The target is a DUF3139 domain-containing protein from Exiguobacterium, or possibly one domain of it.

Target sequence: MKRRVWLTTGLLLLIGAYTLFHIDEAHKRQFLQNYLQEHHALSDSSYSSHASITQFGTMFHVTFNDEPDVMYDFFVKRRDGVMHVVYSFNLEQGHGLRDREFETVNYAILDTLFK

Starting minibinder sequence: DVIERVLDKLEEFAKNSKNPEKGARFMEAARKAVEKVETSDDYEEIFEHLKKARFAFNDFAPDVTDDPDELDYFFELFVLFMQLLFERIREKAQ

Predicted structure:
């Protein structure tokens, strides 16, 4: 009986952690959707995405309806409480017409090379 | 050359990392990718070496540092590295 209570409590904690994880993914997905709309005028109806977990944050693999054979990778990550989108090339499933559009030069990083 | 400066910074992380052996393999893959971008006329070969460099990056990344700010800097360095290689490929294609 006491062991069944401990197992039930452990299961509820796992369910809670799973739920919180998916809430976080949904928030990051919404952030990416807003980013693509605001910076690239790409509506969420023009693409599909799926997430994977990495040590650098949540990676979204984005496929646009007009480029179905190409996958674009975007990291959504927090730094000091602020969410960022970082475009990371997808070398596994081609490289597409939008690669250069999504590239953003991090001038802070670039500057560190010359100081 | 900006690519060489990025490689030097990446190598500092590799040598000072928690696993310098994996760091050395990552640097070998990164330098090979630069070599192929510069010398190969076979774009399939070039992209295969870019894939190998990214795989080596993902494999090495857990052993780079315990400092999340340094890890983020390392990640951003690698993103810049890839941007520079793709720009070099586009220049070559013209």
């Amino acid at each position: 009986m006491k062991r069944r209570v401990w197992l039930t409590t452990g299961l509820l904690l796992l369910i809670g952690a799973y739920t919180l994880f998916h809430i976080d993914e949904a928030h990051k997905r919404q952030f990416l959707q807003n980013y693509l709309q605001e910076h690239h005028a790409l509506s969420d109806s023009s693409y599909s995405s799926h997430a994977s977990i990495t040590q650098f944050g949540t990676m979204f693999h984005v496929t646009f309806n007009d480029e179905p054979d190409v996958m674009y990778d975007f990291f959504v990550k927090r730094r000091d409480g602020v969410m960022h989108v970082v475009y990371s090339f997808n070398l596994e499933q081609g490289h597409g017409l939008r690669d250069r559009e999504f590239e953003t030069v991090n001038y802070a990083i670039l500057d560190t090379l010359f100081k | 050359d900006v690519i060489e400066r990025v490689l030097d910074k990446l190598e500092e992380f590799a040598k000072n990392s928690k696993n310098p052996e994996k760091g050395a393999r990552f640097m070998e893959a990164a330098r090979k990718a630069v070599e192929k971008v510069e010398t190969s006329d076979d774009y399939e070969e070039i992209f295969e070496h870019l894939k190998k460099a990214r795989f080596a990056f993902n494999d090495f990344a857990p052993d780079v540092t315990d400092d999340p700010d340094e890890l983020d800097y390392f990640f951003e360095l690698f993103v810049l590295f890839m941007q520079l290689l793709f720009e070099r490929i586009r220049e070559k294609a013209q």

All structures and binding effects described here are computed predictions, with no measurement behind them.

L80I is predicted to be neutral, so the starting design remains the reference. In binder helix 4, Leu80 rests against target Leu110, and isoleucine keeps that contact while also reaching Ile109. This hydrophobic patch seems to accept either shape.

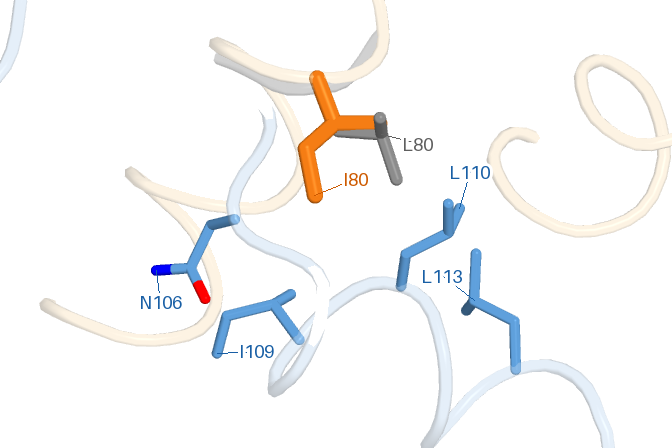
L80I, with the old side chain in gray, the new one in orange, and target Asn106, Ile109, Leu110 and Leu113 in blue. Throughout, dashed lines are the polar contacts of just the one model drawn; a bond that most other predictions lack is treated as absent in the text.

L71Q is expected to leave affinity about unchanged and is not kept. Leu71, also in helix 4, lies against target Phe56, which glutamine only grazes. The original contact probably contributes little.

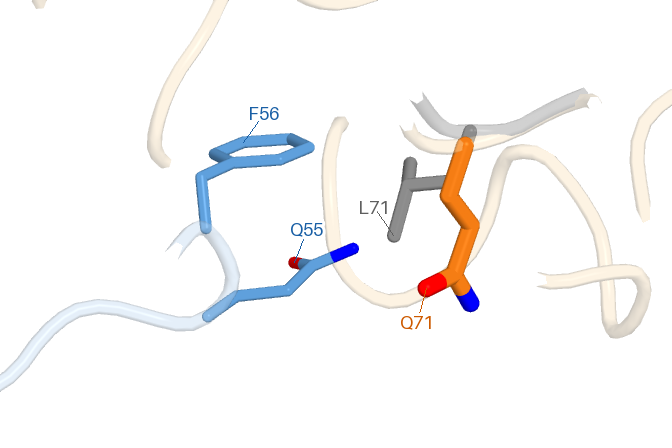
L71Q beside target Gln55 and Phe56.

N58R is predicted to be deleterious and is dropped. Asn58, in binder helix 3, makes only faint contact with target Gln55. The arginine variant cannot be placed reliably on the target, so contacts do not explain the loss.

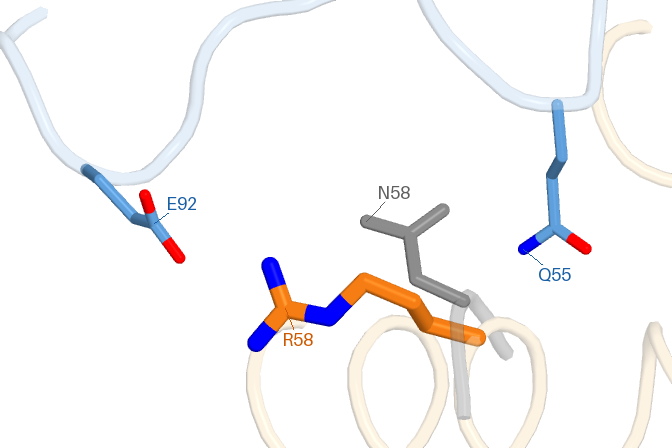
N58R with target Gln55 and Glu92.

F47S+F57Y is expected to reduce affinity, and the reference stays. These helix 3 phenylalanines meet target loops, Phe47 at His95 and Phe57 at Phe56. The variant's binding mode is uncertain, and neither mutation can be singled out.

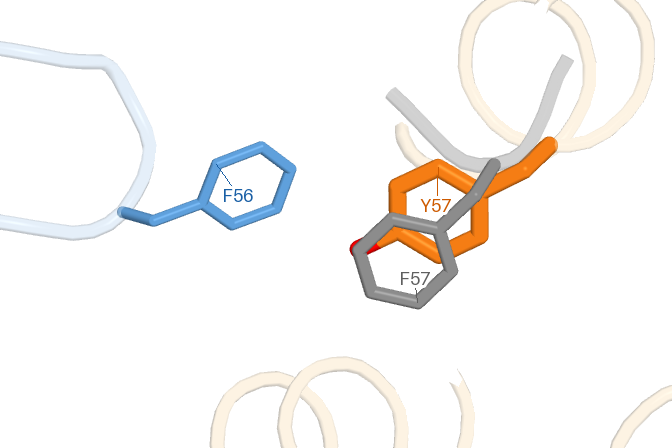
F57Y next to target Phe56.

F57V+A61W is expected to enhance affinity and becomes the reference. Valine largely gives up Phe57's contact with target Phe56. Nearby in helix 3, Ala61 touched that same ring, whereas tryptophan covers both Phe56 and Gln55 and hydrogen-bonds to the Gln55 backbone. Binder Asn58 also gains a hydrogen bond to Gln55, though binder Arg54 loses its salt bridge to target Asp73. The large indole may grip this loop better, but the two mutations are not separated here.

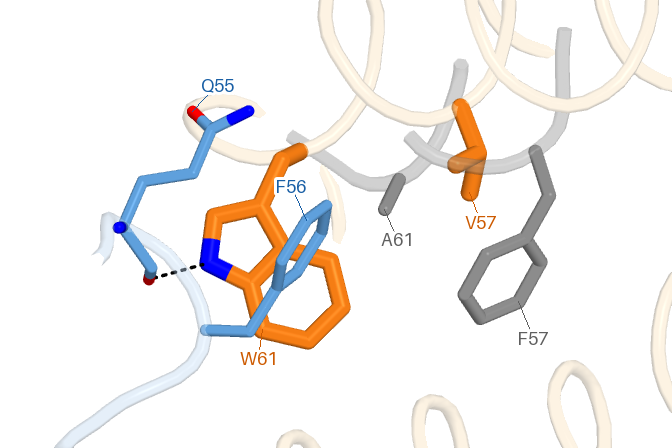
F57V+A61W with target Gln55 and Phe56.

R54S is predicted to be strongly deleterious and is discarded. In the reference, Arg54 of helix 3 only brushes target Phe89 and Leu91, yet with serine no dependable complex emerges. Such light contacts do not account for so large an effect.

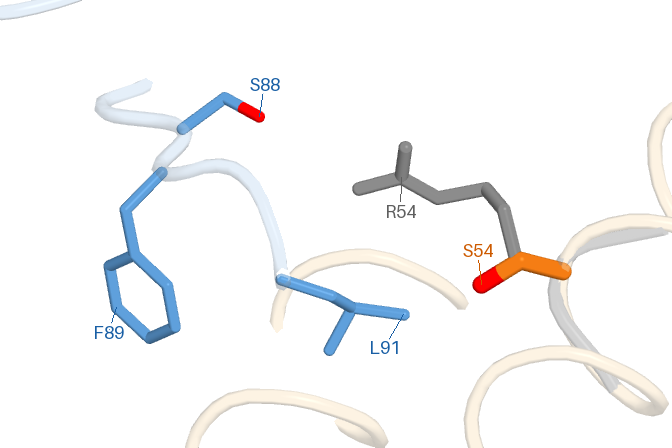
R54S, laid onto the earlier design's pose, with target Ser88, Phe89 and Leu91.

E87R is predicted to be beneficial and is carried forward. Glu87, in helix 4, hydrogen-bonds to target Tyr107 but sits close to the like charge of target Glu103. Arginine keeps the hydrogen bond and forms a salt bridge with Glu103. Turning repulsion into attraction is the likely source of the gain.

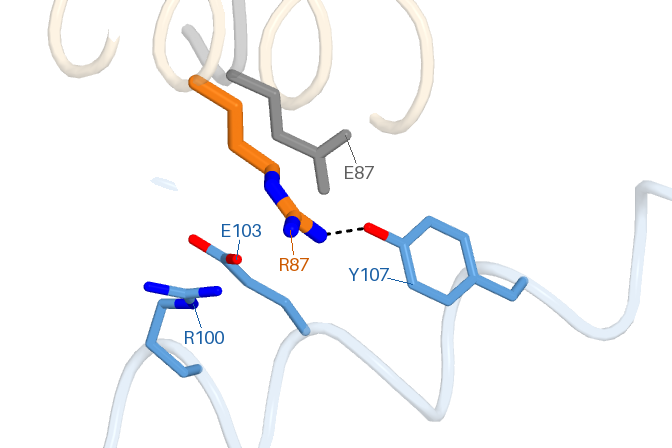
E87R among target Arg100, Glu103 and Tyr107.

F86T is expected to enhance affinity, making this variant the new reference. Phe86, in helix 4, leans on target Phe89 and Leu91, while the smaller threonine just skims Leu91. The contacts offer no clear explanation, though the bulky ring may have crowded this loop.

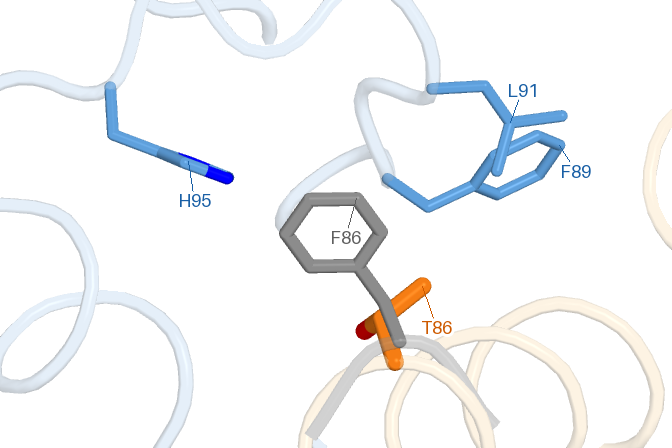
F86T facing target Phe89, Leu91 and His95.

F75Q is expected to reduce affinity sharply and is not adopted. The binder's Phe75, in helix 4, nestles among the target's Phe56, Phe75 and Lys77. Glutamine still meets Phe56 and hydrogen-bonds to Lys77, but loses the target's Phe75. Farther along the helix, binder Arg87 loses its salt bridge to Glu103. A flexible amide may be a poor substitute for a ring in this aromatic cluster.

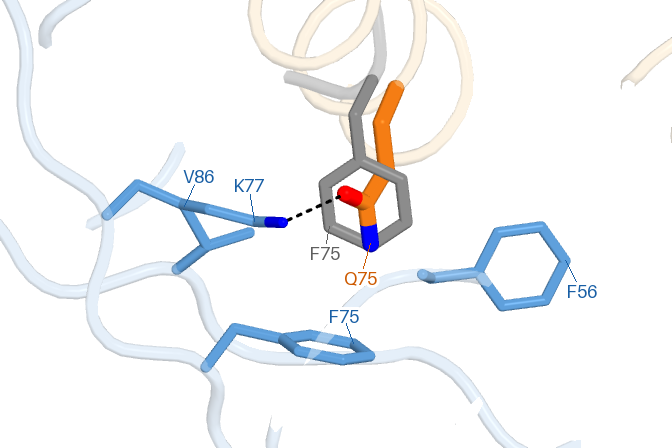
F75Q with target Phe56, Phe75, Lys77 and Val86.

F75K is also predicted to be strongly deleterious, leaving the reference in place. The model finds no convincing position for this binder. Lysine removes the ring and would bring a positive charge near target Lys77, and either change could be responsible.

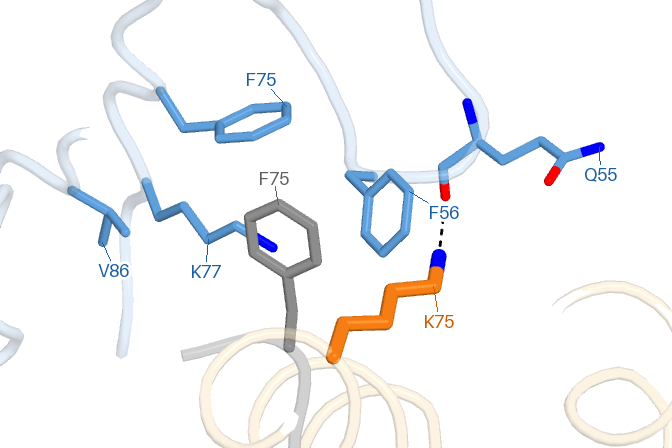
F75K with target Gln55, Phe56, Phe75, Lys77 and Val86.

For N58H+E76Y, a large reduction in affinity is expected, and neither mutation is kept. His58 preserves the hydrogen bond to target Gln55 and adds contact with Phe56. Glu76, in helix 4, forms a salt bridge with target Arg79 and a hydrogen bond with His84. Tyrosine loses both, although it still touches Val86 and Ile109, and binder Tyr73 loses its hydrogen bond to target Thr112. Removing the carboxylate is a plausible cause, but this pair does not isolate it.

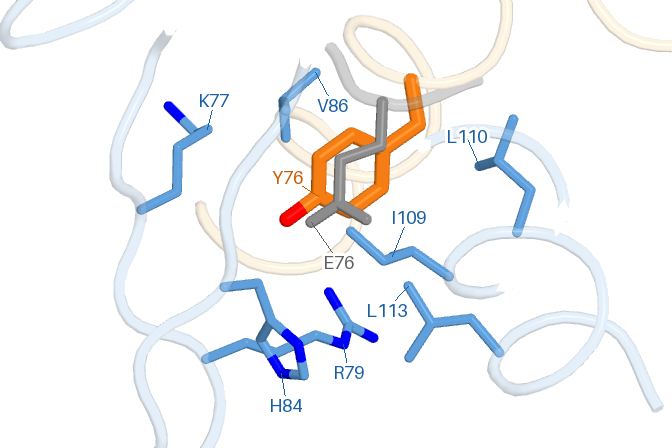
E76Y with target Lys77, Arg79, His84, Val86 and Ile109.

F78Q is predicted to be neutral and is not carried forward. Phe78, in helix 4, contacts target Phe89, whereas glutamine has no lasting partner on the target. Unlike the binder's Phe75, this ring appears dispensable.

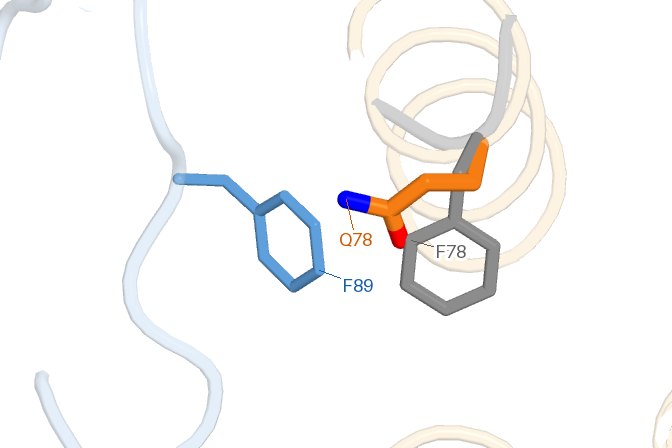
F78Q near target Phe89.

R54M+L77F is expected to reduce affinity greatly and is set aside. In the current reference, Arg54 touches target Phe89 and forms a salt bridge with Glu92, and methionine keeps only the Phe89 contact. In helix 4, Phe77 meets target Ile109 and Leu113 as leucine did, but binder Tyr73 pulls away from Thr112. Lost charge, as with R54S, or added bulk at position 77 could each contribute.

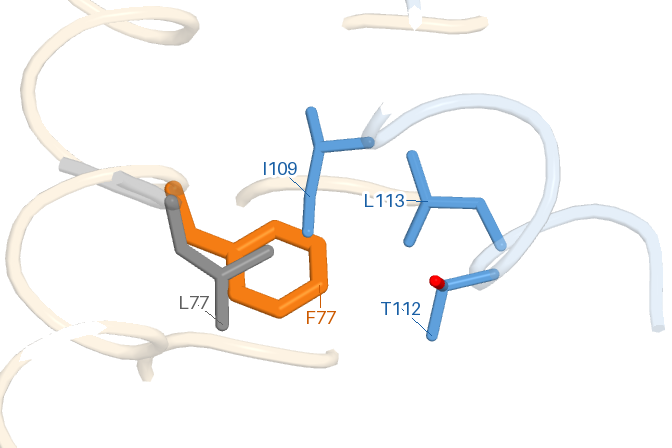
L77F against target Ile109, Thr112 and Leu113.

E76D is predicted to be strongly deleterious, so glutamate stays. Aspartate retains the salt bridge to target Arg79 and the contact with Ile109, but no longer reaches His84 or Val86. Binder Arg54 also loses its salt bridge to Glu92. Since Tyr76 missed His84 too, this site seems to need glutamate's length as well as its charge.

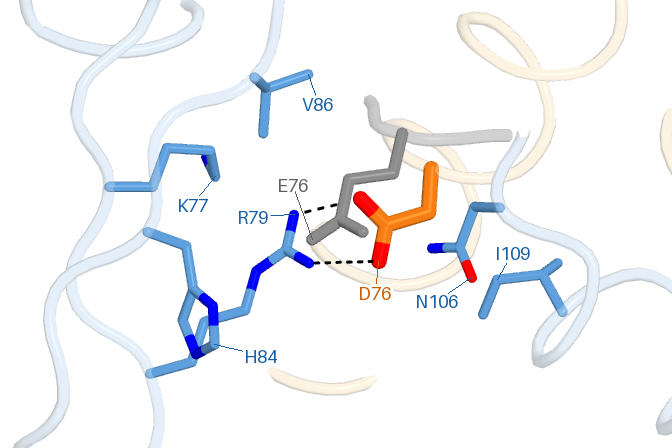
E76D with target Arg79, His84, Val86 and Ile109.

W61A+F75H is expected to reduce affinity, and the reference holds. Alanine still touches target Gln55 and Phe56 but lacks tryptophan's hydrogen bond to the backbone, and binder Asn58 loses its own bond to Gln55. His75 maintains the contacts with target Phe56, Phe75 and Lys77 and adds a hydrogen bond to Lys77. The contacts point toward a weaker hold on the Gln55 loop, without proving it is the cause.

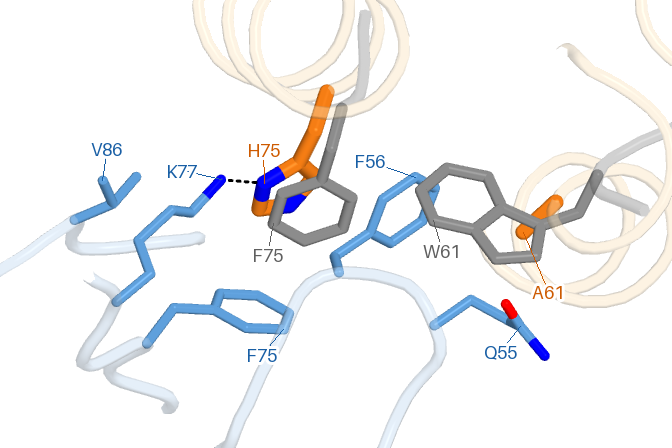
W61A+F75H with target Gln55, Phe56, Phe75 and Lys77.

Y73F is predicted to be strongly deleterious and is not retained. Tyr73, in helix 4, lies against target Ile109 and Thr112 and hydrogen-bonds to the threonine. Phenylalanine keeps the nonpolar contacts but cannot make that bond, and binder Leu77 slips off Ile109. The hydroxyl probably helps hold the two helices in register.

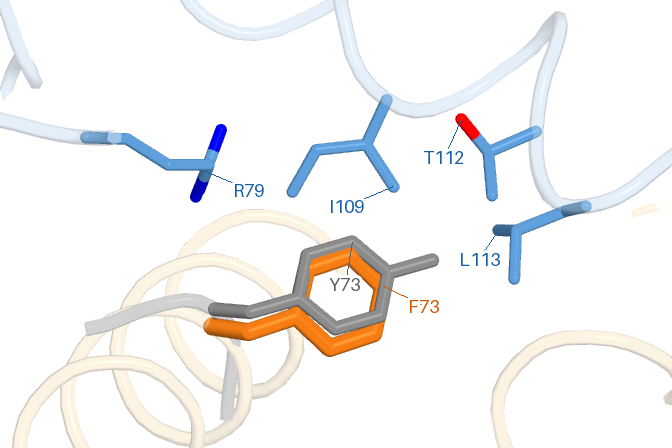
Y73F with target Arg79, Ile109, Thr112 and Leu113.

F75H+Q83N is expected to enhance affinity and becomes the reference. With Trp61 present, His75 again keeps the aromatic contacts and hydrogen-bonds to target Lys77. Gln83, in helix 4, hydrogen-bonded to target Asn106, Tyr107 and the Glu103 backbone. The shorter asparagine keeps only the Asn106 bond while still touching Glu103. Elsewhere, binder Asn58 gains contact with target Phe56, and binder Arg87 loses its Glu103 salt bridge but also its unfavorable closeness to Arg100. Histidine may suit this site by combining a ring with a polar atom, although neither mutation is tested alone.

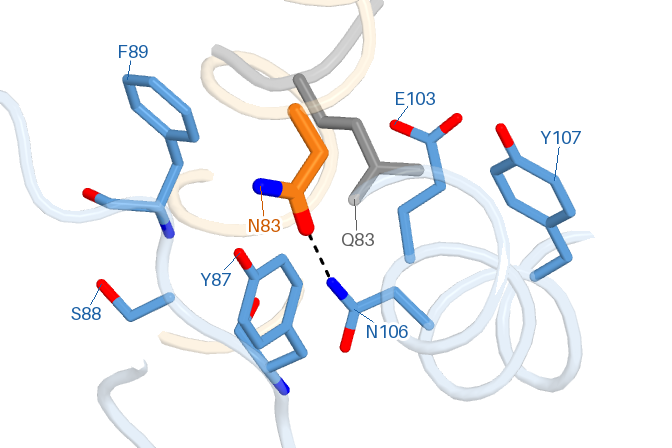
Q83N with target Phe89, Glu103, Asn106 and Tyr107.

This variant is the best overall, carrying F57V+A61W+F75H+Q83N+F86T+E87R. Its interface is modelled with confidence, and its predicted affinity is far better than that of the starting design.

Final minibinder sequence: DVIERVLDKLEEFAKNSKNPEKGARFMEAARKAVEKVETSDDYEEIFEHLKKARFAVNDFWPDVTDDPDELDYFHELFVLFMNLLTRRIREKAQ

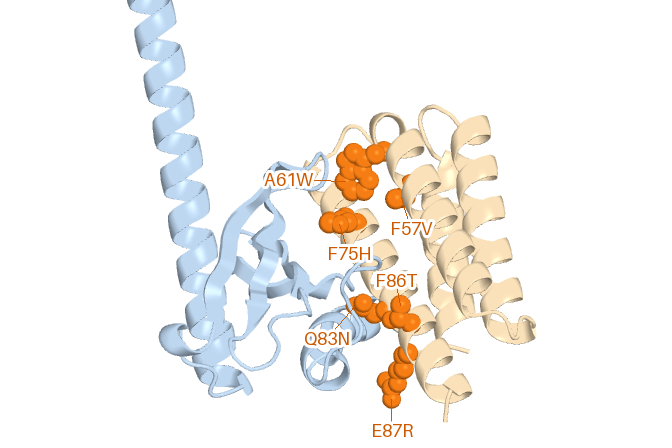
The whole final complex, with the target in pale blue, the binder in pale orange and the side chains that differ from the start as orange spheres.

Against this target, the predictions favor an interface carried by binder helices 3 and 4, with precise polar contacts set among hydrophobic ones. In helix 4, they favor Tyr73 with its hydroxyl on target Thr112, and a full-length Glu76 reaching target Arg79 and His84. Position 75 appears to need a ring against target Phe56 and Phe75, either phenylalanine or, alongside Asn83, histidine. Farther along, the small Thr86 is preferred beside target Phe89, and arginine over glutamate at 87, near target Glu103 and Tyr107.

In helix 3, the predictions favor Trp61, paired with Val57 and supported by Asn58, on the target's Gln55–Phe56 loop, and Arg54 facing target Glu92. There is more latitude at binder positions 71 and 78, which tolerate glutamine, and at 80, where leucine or isoleucine serves.

The mutations expected to cost affinity, and best avoided, are those that remove the Tyr73 hydroxyl, shorten Glu76, put glutamine or lysine at 75, trim Arg54 to serine or place arginine at 58.